The target is a bacterial HEPN domain-containing protein.

Target sequence: MRKKLVEEWIYKAEEDFESALYLVKKRKKPIPDVVCFHSQQCIEKYLKAFLVKNSIEPPEIHDLQRLNRLCGDMDKNFNKISDELDILNAYAINFRYPGEKATIEESRESVLVMRKVREFIRRKVGI

Starting nanobody (VHH), numbered sequentially along the chain: QVQLVESGGGLVQPGRSLRLSCAASGYGSRIGSMAWYRQAPGKQRELVASIGVLGLTYYADSVKGRFTISRDNGKNTVYLQMNSLKPEDTAVYYCNVRFTNYWGQGTQVTVSS

Folding the sequences together gives this model.
Amino acid sequence: MRKKLVEEWIYKAEEDFESALYLVKKRKKPIPDVVCFHSQQCIEKYLKAFLVKNSIEPPEIHDLQRLNRLCGDMDKNFNKISDELDILNAYAINFRYPGEKATIEESRESVLVMRKVREFIRRKVGI
Amino acid sequence: QVQLVESGGGLVQPGRSLRLSCAASGYGSRIGSMAWYRQAPGKQRELVASIGVLGLTYYADSVKGRFTISRDNGKNTVYLQMNSLKPEDTAVYYCNVRFTNYWGQGTQVTVSS
């Protein structure tokens, strides 16, 4: 049932939201890459929830811009968040592999950007 | 087409100051975190300072209190004010959009008597 599936995507997105909020406040042994990852994942799942609401099967991808282009085909206002999605994608890129780490400051910015985009998508989904 | 152009490097005596600039052009979306890296001969490139899209700043321990990064939101330009320069600050300084392969060509900073 589509409404139930939309709710399940939102439930999973909210788990990422709460994880990012909790972990960004961590002072002892901060883990900013994980914060950036959860911030990006929250929005990925919100974009997929919007696609499901509009009867579009979400592709199995992580690229927020590709997901947003699909959302934009249904509602052109999604063009307004393209810059924020670039930020979230970029800050999450090194989560999987050794290399450049996000700074604590970048993780705080990821959370702020995630919060803004989350509110936008929640309005579009009707919650 | 994204281009990053650094300027402001030079030869200075210890204790003096320099201001580096990096102008970004051709970037079609909002530029996220921008950074200055440096690479001294025979050493690995290191992150010196970064400034995020919302203005939060990071500094390497070796430059805290001496260097200040800033950005002009309207000009897609990032600056590095380098005060109290020391010989160990000698390096090629590179501007970068964090987590991308967009790099400037670098500007030499030499601190020497």

The structures and effects described here were computed rather than measured, so they are plausible but untested predictions.

## Trial 1: L56K

The mutation L56K, in the nanobody's CDR2, was predicted to be strongly harmful relative to the baseline (the best design so far, here the starting one). L56 had packed against the target's E105, R108 and E109, with its backbone hydrogen-bonded to E109. With lysine, the model could not place the nanobody reliably. A positive charge might seem to suit the glutamates, but charged residues also have nonpolar stems, which leucine probably covered better. The mutation was dropped.

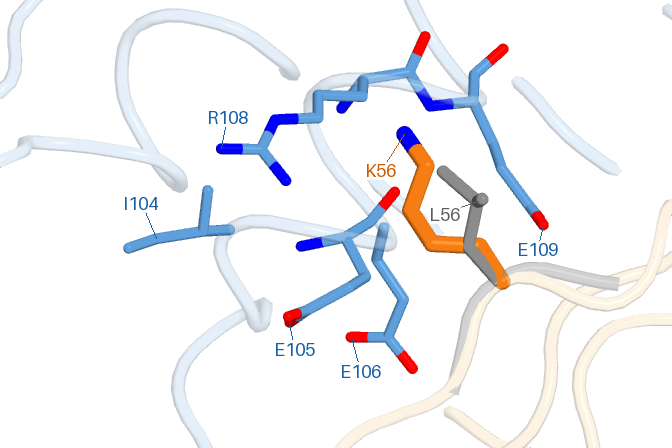
L56K overlaid on the earlier pose, with the old side chain in gray, the new one in orange and target residues, including E105, R108 and E109, in blue. Throughout, dashed lines are the polar contacts of just the one model drawn; a bond that most other predictions lack is treated as absent in the text.

## Trial 2: Y58K

With Y58K, also in CDR2, the nanobody was predicted to bind much more weakly. The tyrosine had rested on T103 in a target loop, and the lysine variant had no dependable binding position. A broad, rigid ring may have provided a surface that a slim, flexible chain could not, so Y58 stayed.

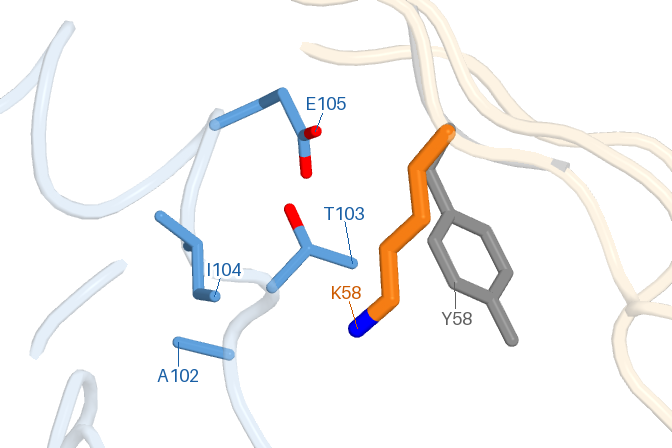
Y58K superimposed on the earlier pose, near the target's A102, T103 and E105.

## Trial 3: F99W

F99W, in CDR3, was predicted to be deleterious. F99 had nestled among the target's A90, Y91, I93, K101, A102 and E106, a partly hydrophobic site where helices meet a loop. Tryptophan kept the aromatic character, yet left the arrangement of the complex uncertain. The site may have been too closely fitted to phenylalanine to take a larger ring system, and F99 was retained.

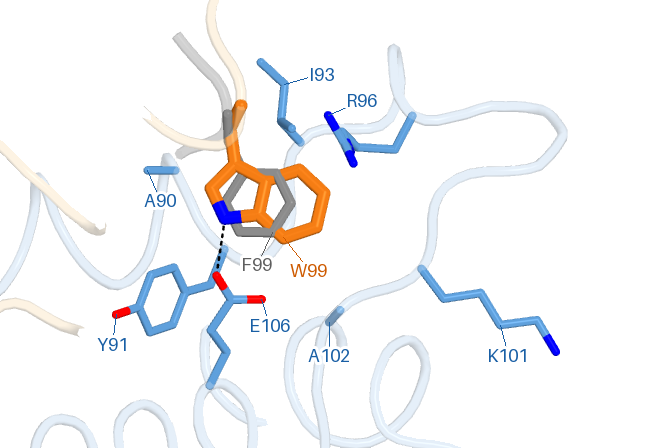
F99W with surrounding target residues, including A90, Y91, I93 and A102.

## Trial 4: L54S

L54S made the nanobody less likely to bind, by the model. In CDR2, L54 had packed on the target's E109 and L112 and formed a backbone hydrogen bond to E109. The variant sat differently on the target, with S54 hydrogen-bonding to D83 through both side chain and backbone. Losing the leucine-to-leucine contact may have loosened the original arrangement, and the new polar bonds apparently did not compensate. The baseline stood.

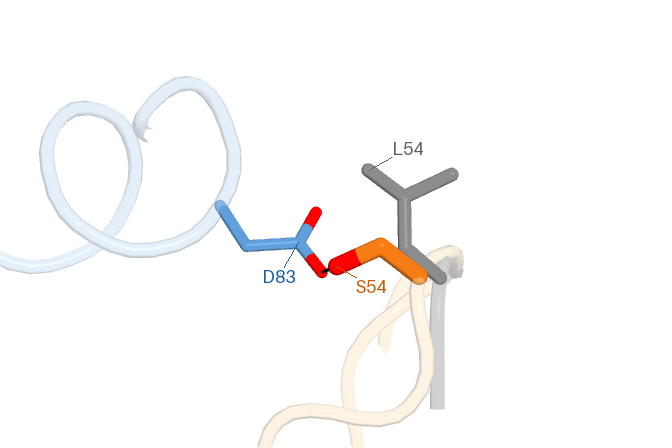
L54S and the target's D83, with the old binder overlaid on the new pose.

## Trial 5: R98N

The CDR3 mutation R98N was predicted to be very harmful. R98 had formed salt bridges with the target's E100 and E106 and a hydrogen bond to the backbone of K101. Asparagine is shorter and uncharged, so it probably could neither reach these partners nor offset the acidic charge. No convincing complex emerged, and arginine was kept.

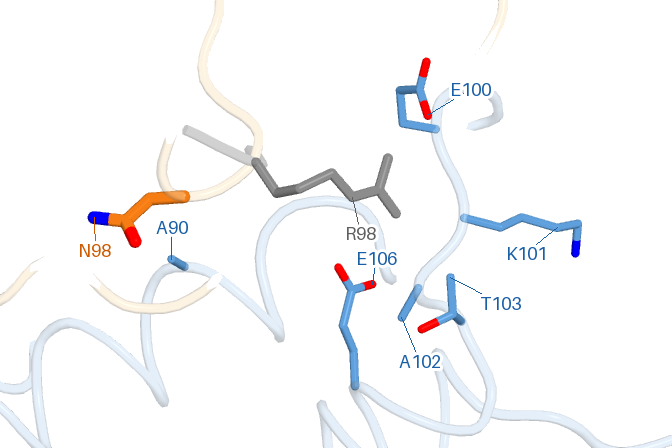
R98N laid over the earlier pose, beside the target's E100, K101 and E106.

## Trial 6: G52E

Introducing G52E into CDR2 was predicted to weaken binding sharply. G52 had only grazed the target's Y91 and E109, but a position with little contact does not necessarily have room to spare. The model found no settled placement for the variant, perhaps because a side chain crowded the loop against the target, with repulsion from E109 adding to the cost. The mutation was discarded.

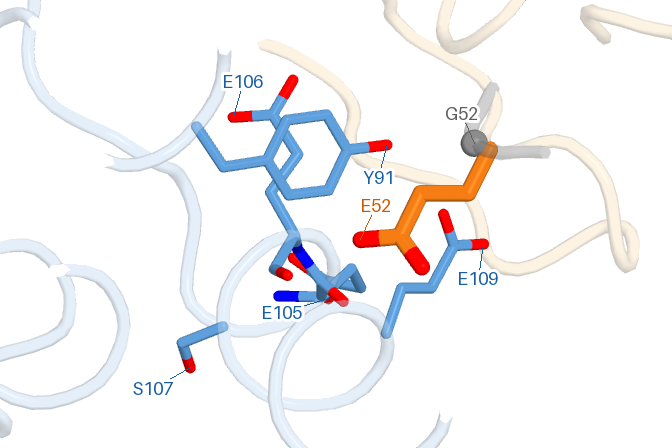
G52E on the earlier pose, with the target's Y91, E106 and E109.

## Trial 7: T57S

T57S, in CDR2, was predicted to be helpful. Threonine and serine both made only glancing contact with the target's E105, so the contacts did not explain the gain. The mutation, which removed a methyl group and kept the hydroxyl, became part of the baseline.

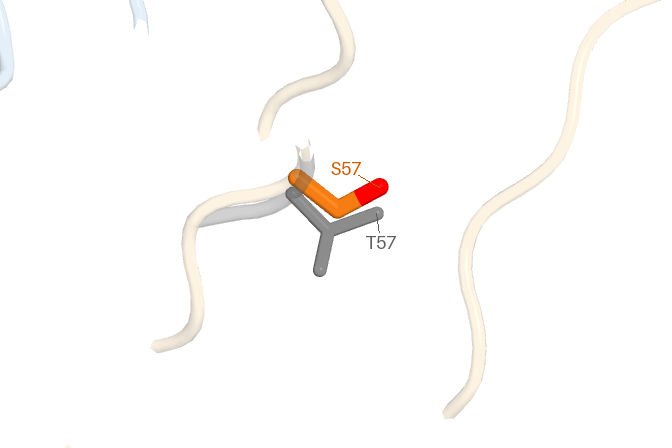
Close-up of T57S, with no target residue near enough to be drawn.

## Trial 8: G32D/S57G

Together, G32D in CDR1 and S57G in CDR2 were predicted to be highly deleterious. G32 had lightly touched the target's Y91, and S57 its E105, while the double mutant could not be positioned with confidence. Aspartate may have been unwelcome beside an aromatic ring on an already acidic surface, or glycine may have made CDR2 too flexible. The effects could not be separated, and neither mutation was kept.

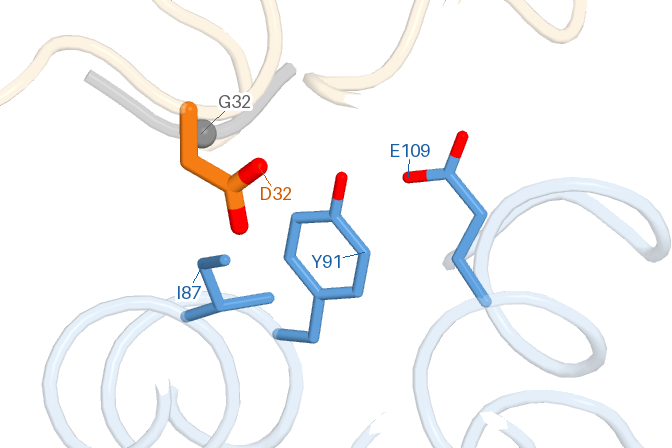
G32D set on the earlier pose, near the target's I87, Y91 and E109.

## Trial 9: G52N

By the model, G52N left the nanobody far less likely to bind. The glycine's faint contacts with the target's Y91 and E109 again gave way to an ill-defined complex. Asparagine is neutral, so charge alone could not account for both results at this position. A lack of space, or a backbone shape that favors glycine, would fit both. G52 remained.

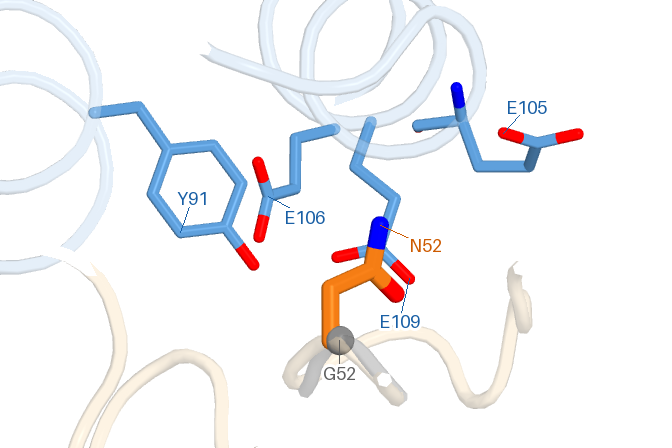
G52N overlaid on the earlier pose, next to the target's Y91, E105, E106 and E109.

## Trial 10: R98S

The R98S variant was predicted to bind far more weakly and was set aside. Serine is much too short to reproduce arginine's links to the target's E100, E106 and K101 backbone, and no trustworthy binding mode was found. Along with R98N, this suggested that polarity was not enough here, and that length and positive charge mattered.

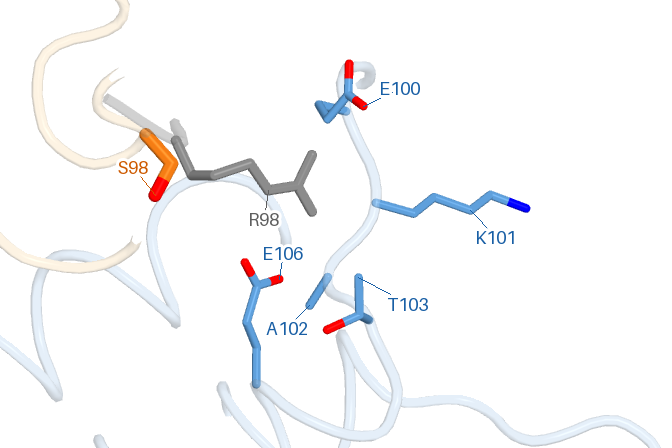
R98S superimposed on the earlier pose, with the target's E100, K101 and E106.

## Trial 11: L56N

For L56N, the prediction was strongly deleterious. In this baseline, L56 lay against the target's E105 and E109 and kept its backbone hydrogen bond to E109. Asparagine is close to leucine in size but polar, and with it the nanobody's placement became uncertain. As with lysine, the likely problem was the loss of a branched, nonpolar surface, so leucine stayed.

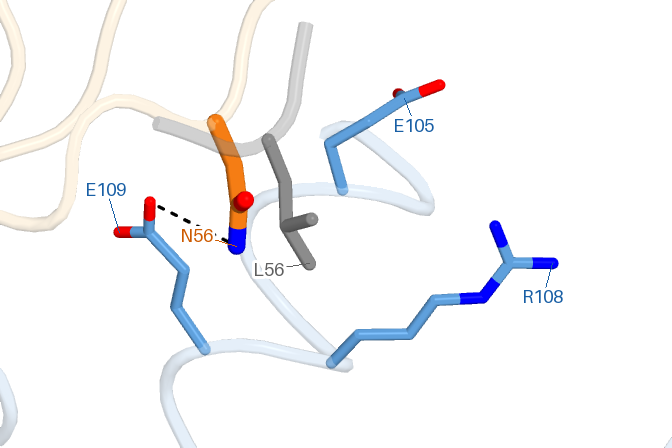
L56N beside the target's E105, R108 and E109.

## Trial 12: S33R/L54A

The pair S33R/L54A, in CDR1 and CDR2, was predicted to do substantial harm. S33 had fitted against the target's Y91 and E106 and hydrogen-bonded to E106, while L54 had packed on E109 and L112. The model could not settle on a complex for the variant. Arginine might have been too large for the serine's place, despite the nearby acid, and alanine might have been too short to reach L112. Either could have been responsible, and both were dropped.

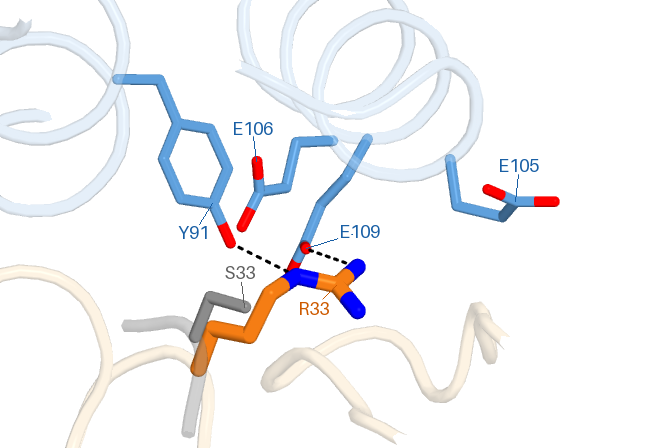
S33R with the target's Y91, E105, E106 and E109.

## Trial 13: Y58K

Y58K was tried again, now on the baseline carrying T57S, and was once more predicted to be very harmful. The tyrosine's packing on the target's T103 was replaced by no reliable arrangement. Serine at the neighboring position evidently did not make lysine a workable substitute for the ring, and the baseline was unchanged.

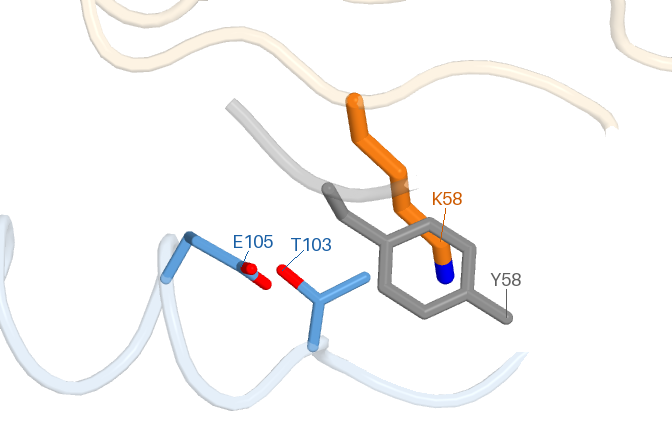
Y58K near the target's T103 and E105.

## Trial 14: G32L/L56R

Combining G32L with L56R made binding much less likely, by the model. G32 had just brushed the target's Y91, and L56 had packed on E105 and E109, but the variant had no well-supported position. Arginine may have shared the drawback of the other polar replacements for L56, while leucine may have been too bulky at position 32. Neither could be singled out, and neither was carried forward.

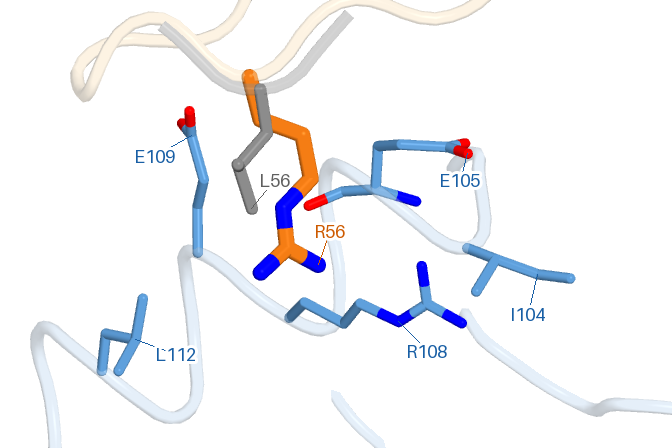
L56R laid over the earlier pose, among the target's E105, R108, E109 and L112.

## Trial 15: S29G

With S29G in CDR1, the nanobody was predicted to bind more tightly. Position 29 made only marginal contact with the target's D86, both before and after. Elsewhere, the nanobody's F99 gained packing against the target's A90. Glycine may have let CDR1 relax and the nanobody settle a little differently, though the contacts did not establish this. S29G joined T57S in the baseline.

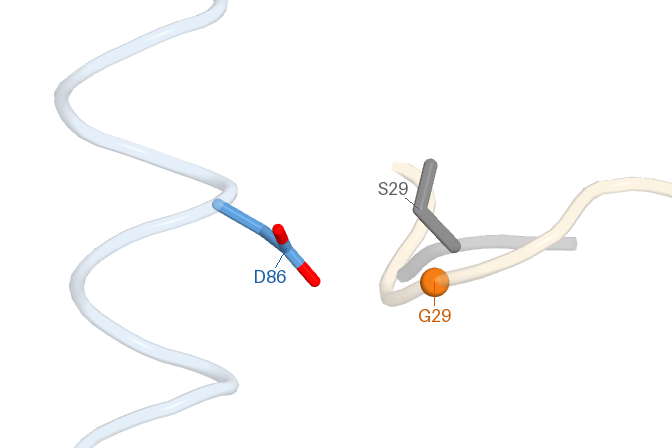
S29G next to the target's D86.

## Trial 16: F99I

F99I was predicted to weaken binding greatly. The phenylalanine had been packed against the target's A90, Y91, I93, A102 and E106, whereas the isoleucine variant could not be docked convincingly. Isoleucine is hydrophobic too, but smaller and branched rather than flat. Taken with F99W, this suggested a site that selected for phenylalanine's particular size and shape. F99 was kept.

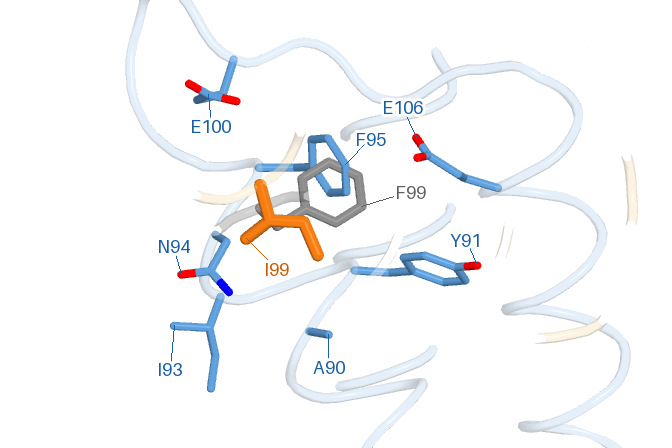
F99I among target residues including A90, Y91, I93 and E106.

## Trial 17: S50F

The CDR2 mutation S50F was predicted to be severely deleterious. S50 had sat just within reach of the target's T103 and E106, and with phenylalanine the geometry of the complex was unclear. A large nonpolar ring probably fitted poorly in a polar spot that had accommodated a small hydroxyl. The mutation was not adopted.

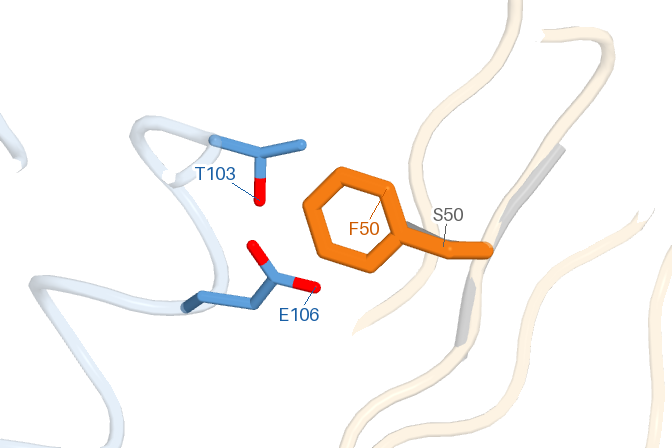
S50F on the earlier pose, close to the target's T103 and E106.

## Trial 18: S50D/L54F

S50D/L54F gave a nanobody predicted to bind much more weakly, with no clear placement on the target. Aspartate at position 50 would have brought a negative charge near the target's E106, which serine had only skimmed. Phenylalanine at position 54 stayed hydrophobic but may not have matched leucine's fit against E109 and L112. The cost could not be assigned to either mutation, and the baseline held.

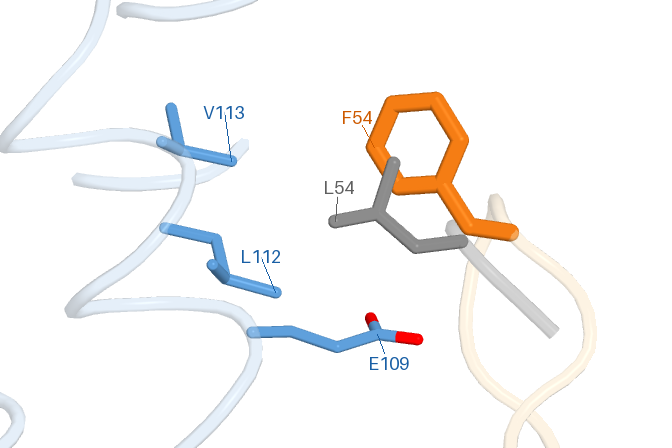
L54F overlaid on the earlier pose, with the target's E109, L112 and V113.

## Trial 19: R30K/G32A

R30K/G32A, both in CDR1, was predicted to be beneficial. R30 had packed on the target's D83 and D86, with a salt bridge to D83 and a backbone hydrogen bond to D86. K30 lost the salt bridge, kept the other contacts and added packing on I87. Where G32 had only brushed the target's I87 and Y91, A32 packed against both and hydrogen-bonded to Y91 through its backbone.

Elsewhere, the nanobody's L56 regained packing on the target's R108, while its V53 lost a backbone hydrogen bond to Y91 and its F99 lost packing on A90. Closer nonpolar contact around I87 and Y91 may have outweighed these losses, although neither mutation was tested alone. Both were carried forward.

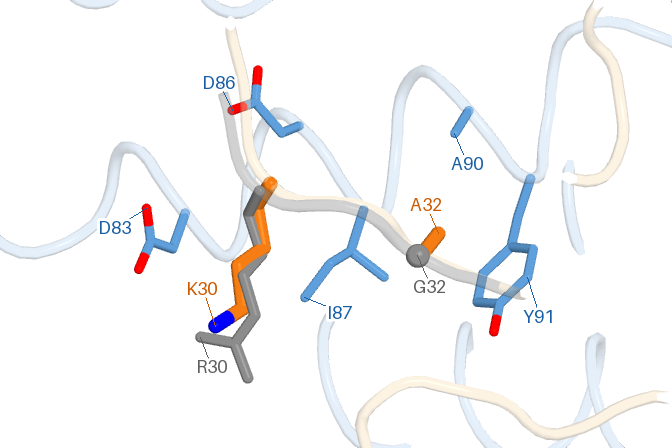
R30K/G32A with the target's D83, D86, I87, A90 and Y91.

## The resulting design

The best design overall carried S29G/R30K/G32A/T57S. It was predicted to bind much more tightly than the starting nanobody, and its interface was modelled with confidence.

Final sequence: QVQLVESGGGLVQPGRSLRLSCAASGYGGKIASMAWYRQAPGKQRELVASIGVLGLSYYADSVKGRFTISRDNGKNTVYLQMNSLKPEDTAVYYCNVRFTNYWGQGTQVTVSS

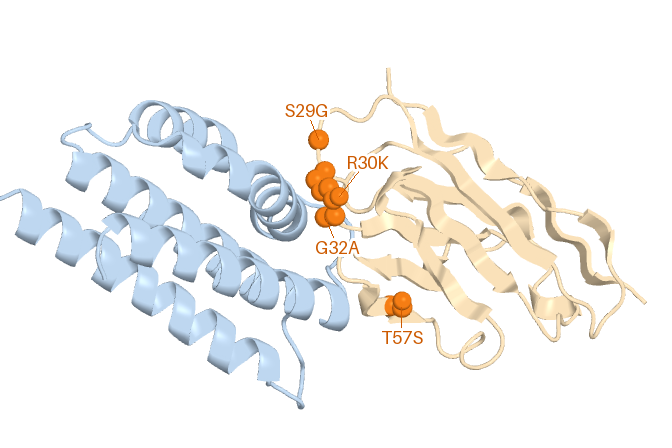
The whole final complex, with the target in pale blue, the binder in pale orange and the side chains that differ from the start as orange spheres.

## What the predictions favored

On this largely acidic surface, the predictions favored a long, positive side chain at nanobody position 98, where arginine bridged the target's E100 and E106. Beside it, they favored phenylalanine at 99, against the target's Y91, I93, A102 and E106, over both tryptophan and isoleucine. The nanobody's S33 and framework Y37 added hydrogen bonds to E106 and E100, respectively, though neither was tested in isolation.

In CDR2, the backbone of residues 53 to 56 hydrogen-bonded to the target's E109. The preferred side chains were leucines at 54 and 56, lying along that helix, glycine at 52, and tyrosine at 58 against the target's T103. The predicted gains came from modest mutations around this core: serine at 57, glycine at 29, and lysine at 30 together with alanine at 32, packed against the target's I87 and its neighbors.

The predictions argued against polar replacements for the leucines, short neutral residues at 98, and added bulk at 50 or 52. They also gave no support to adding positive charge merely because the target is acidic: lysine at 56 or 58 was strongly disfavored, probably because it gave up close packing.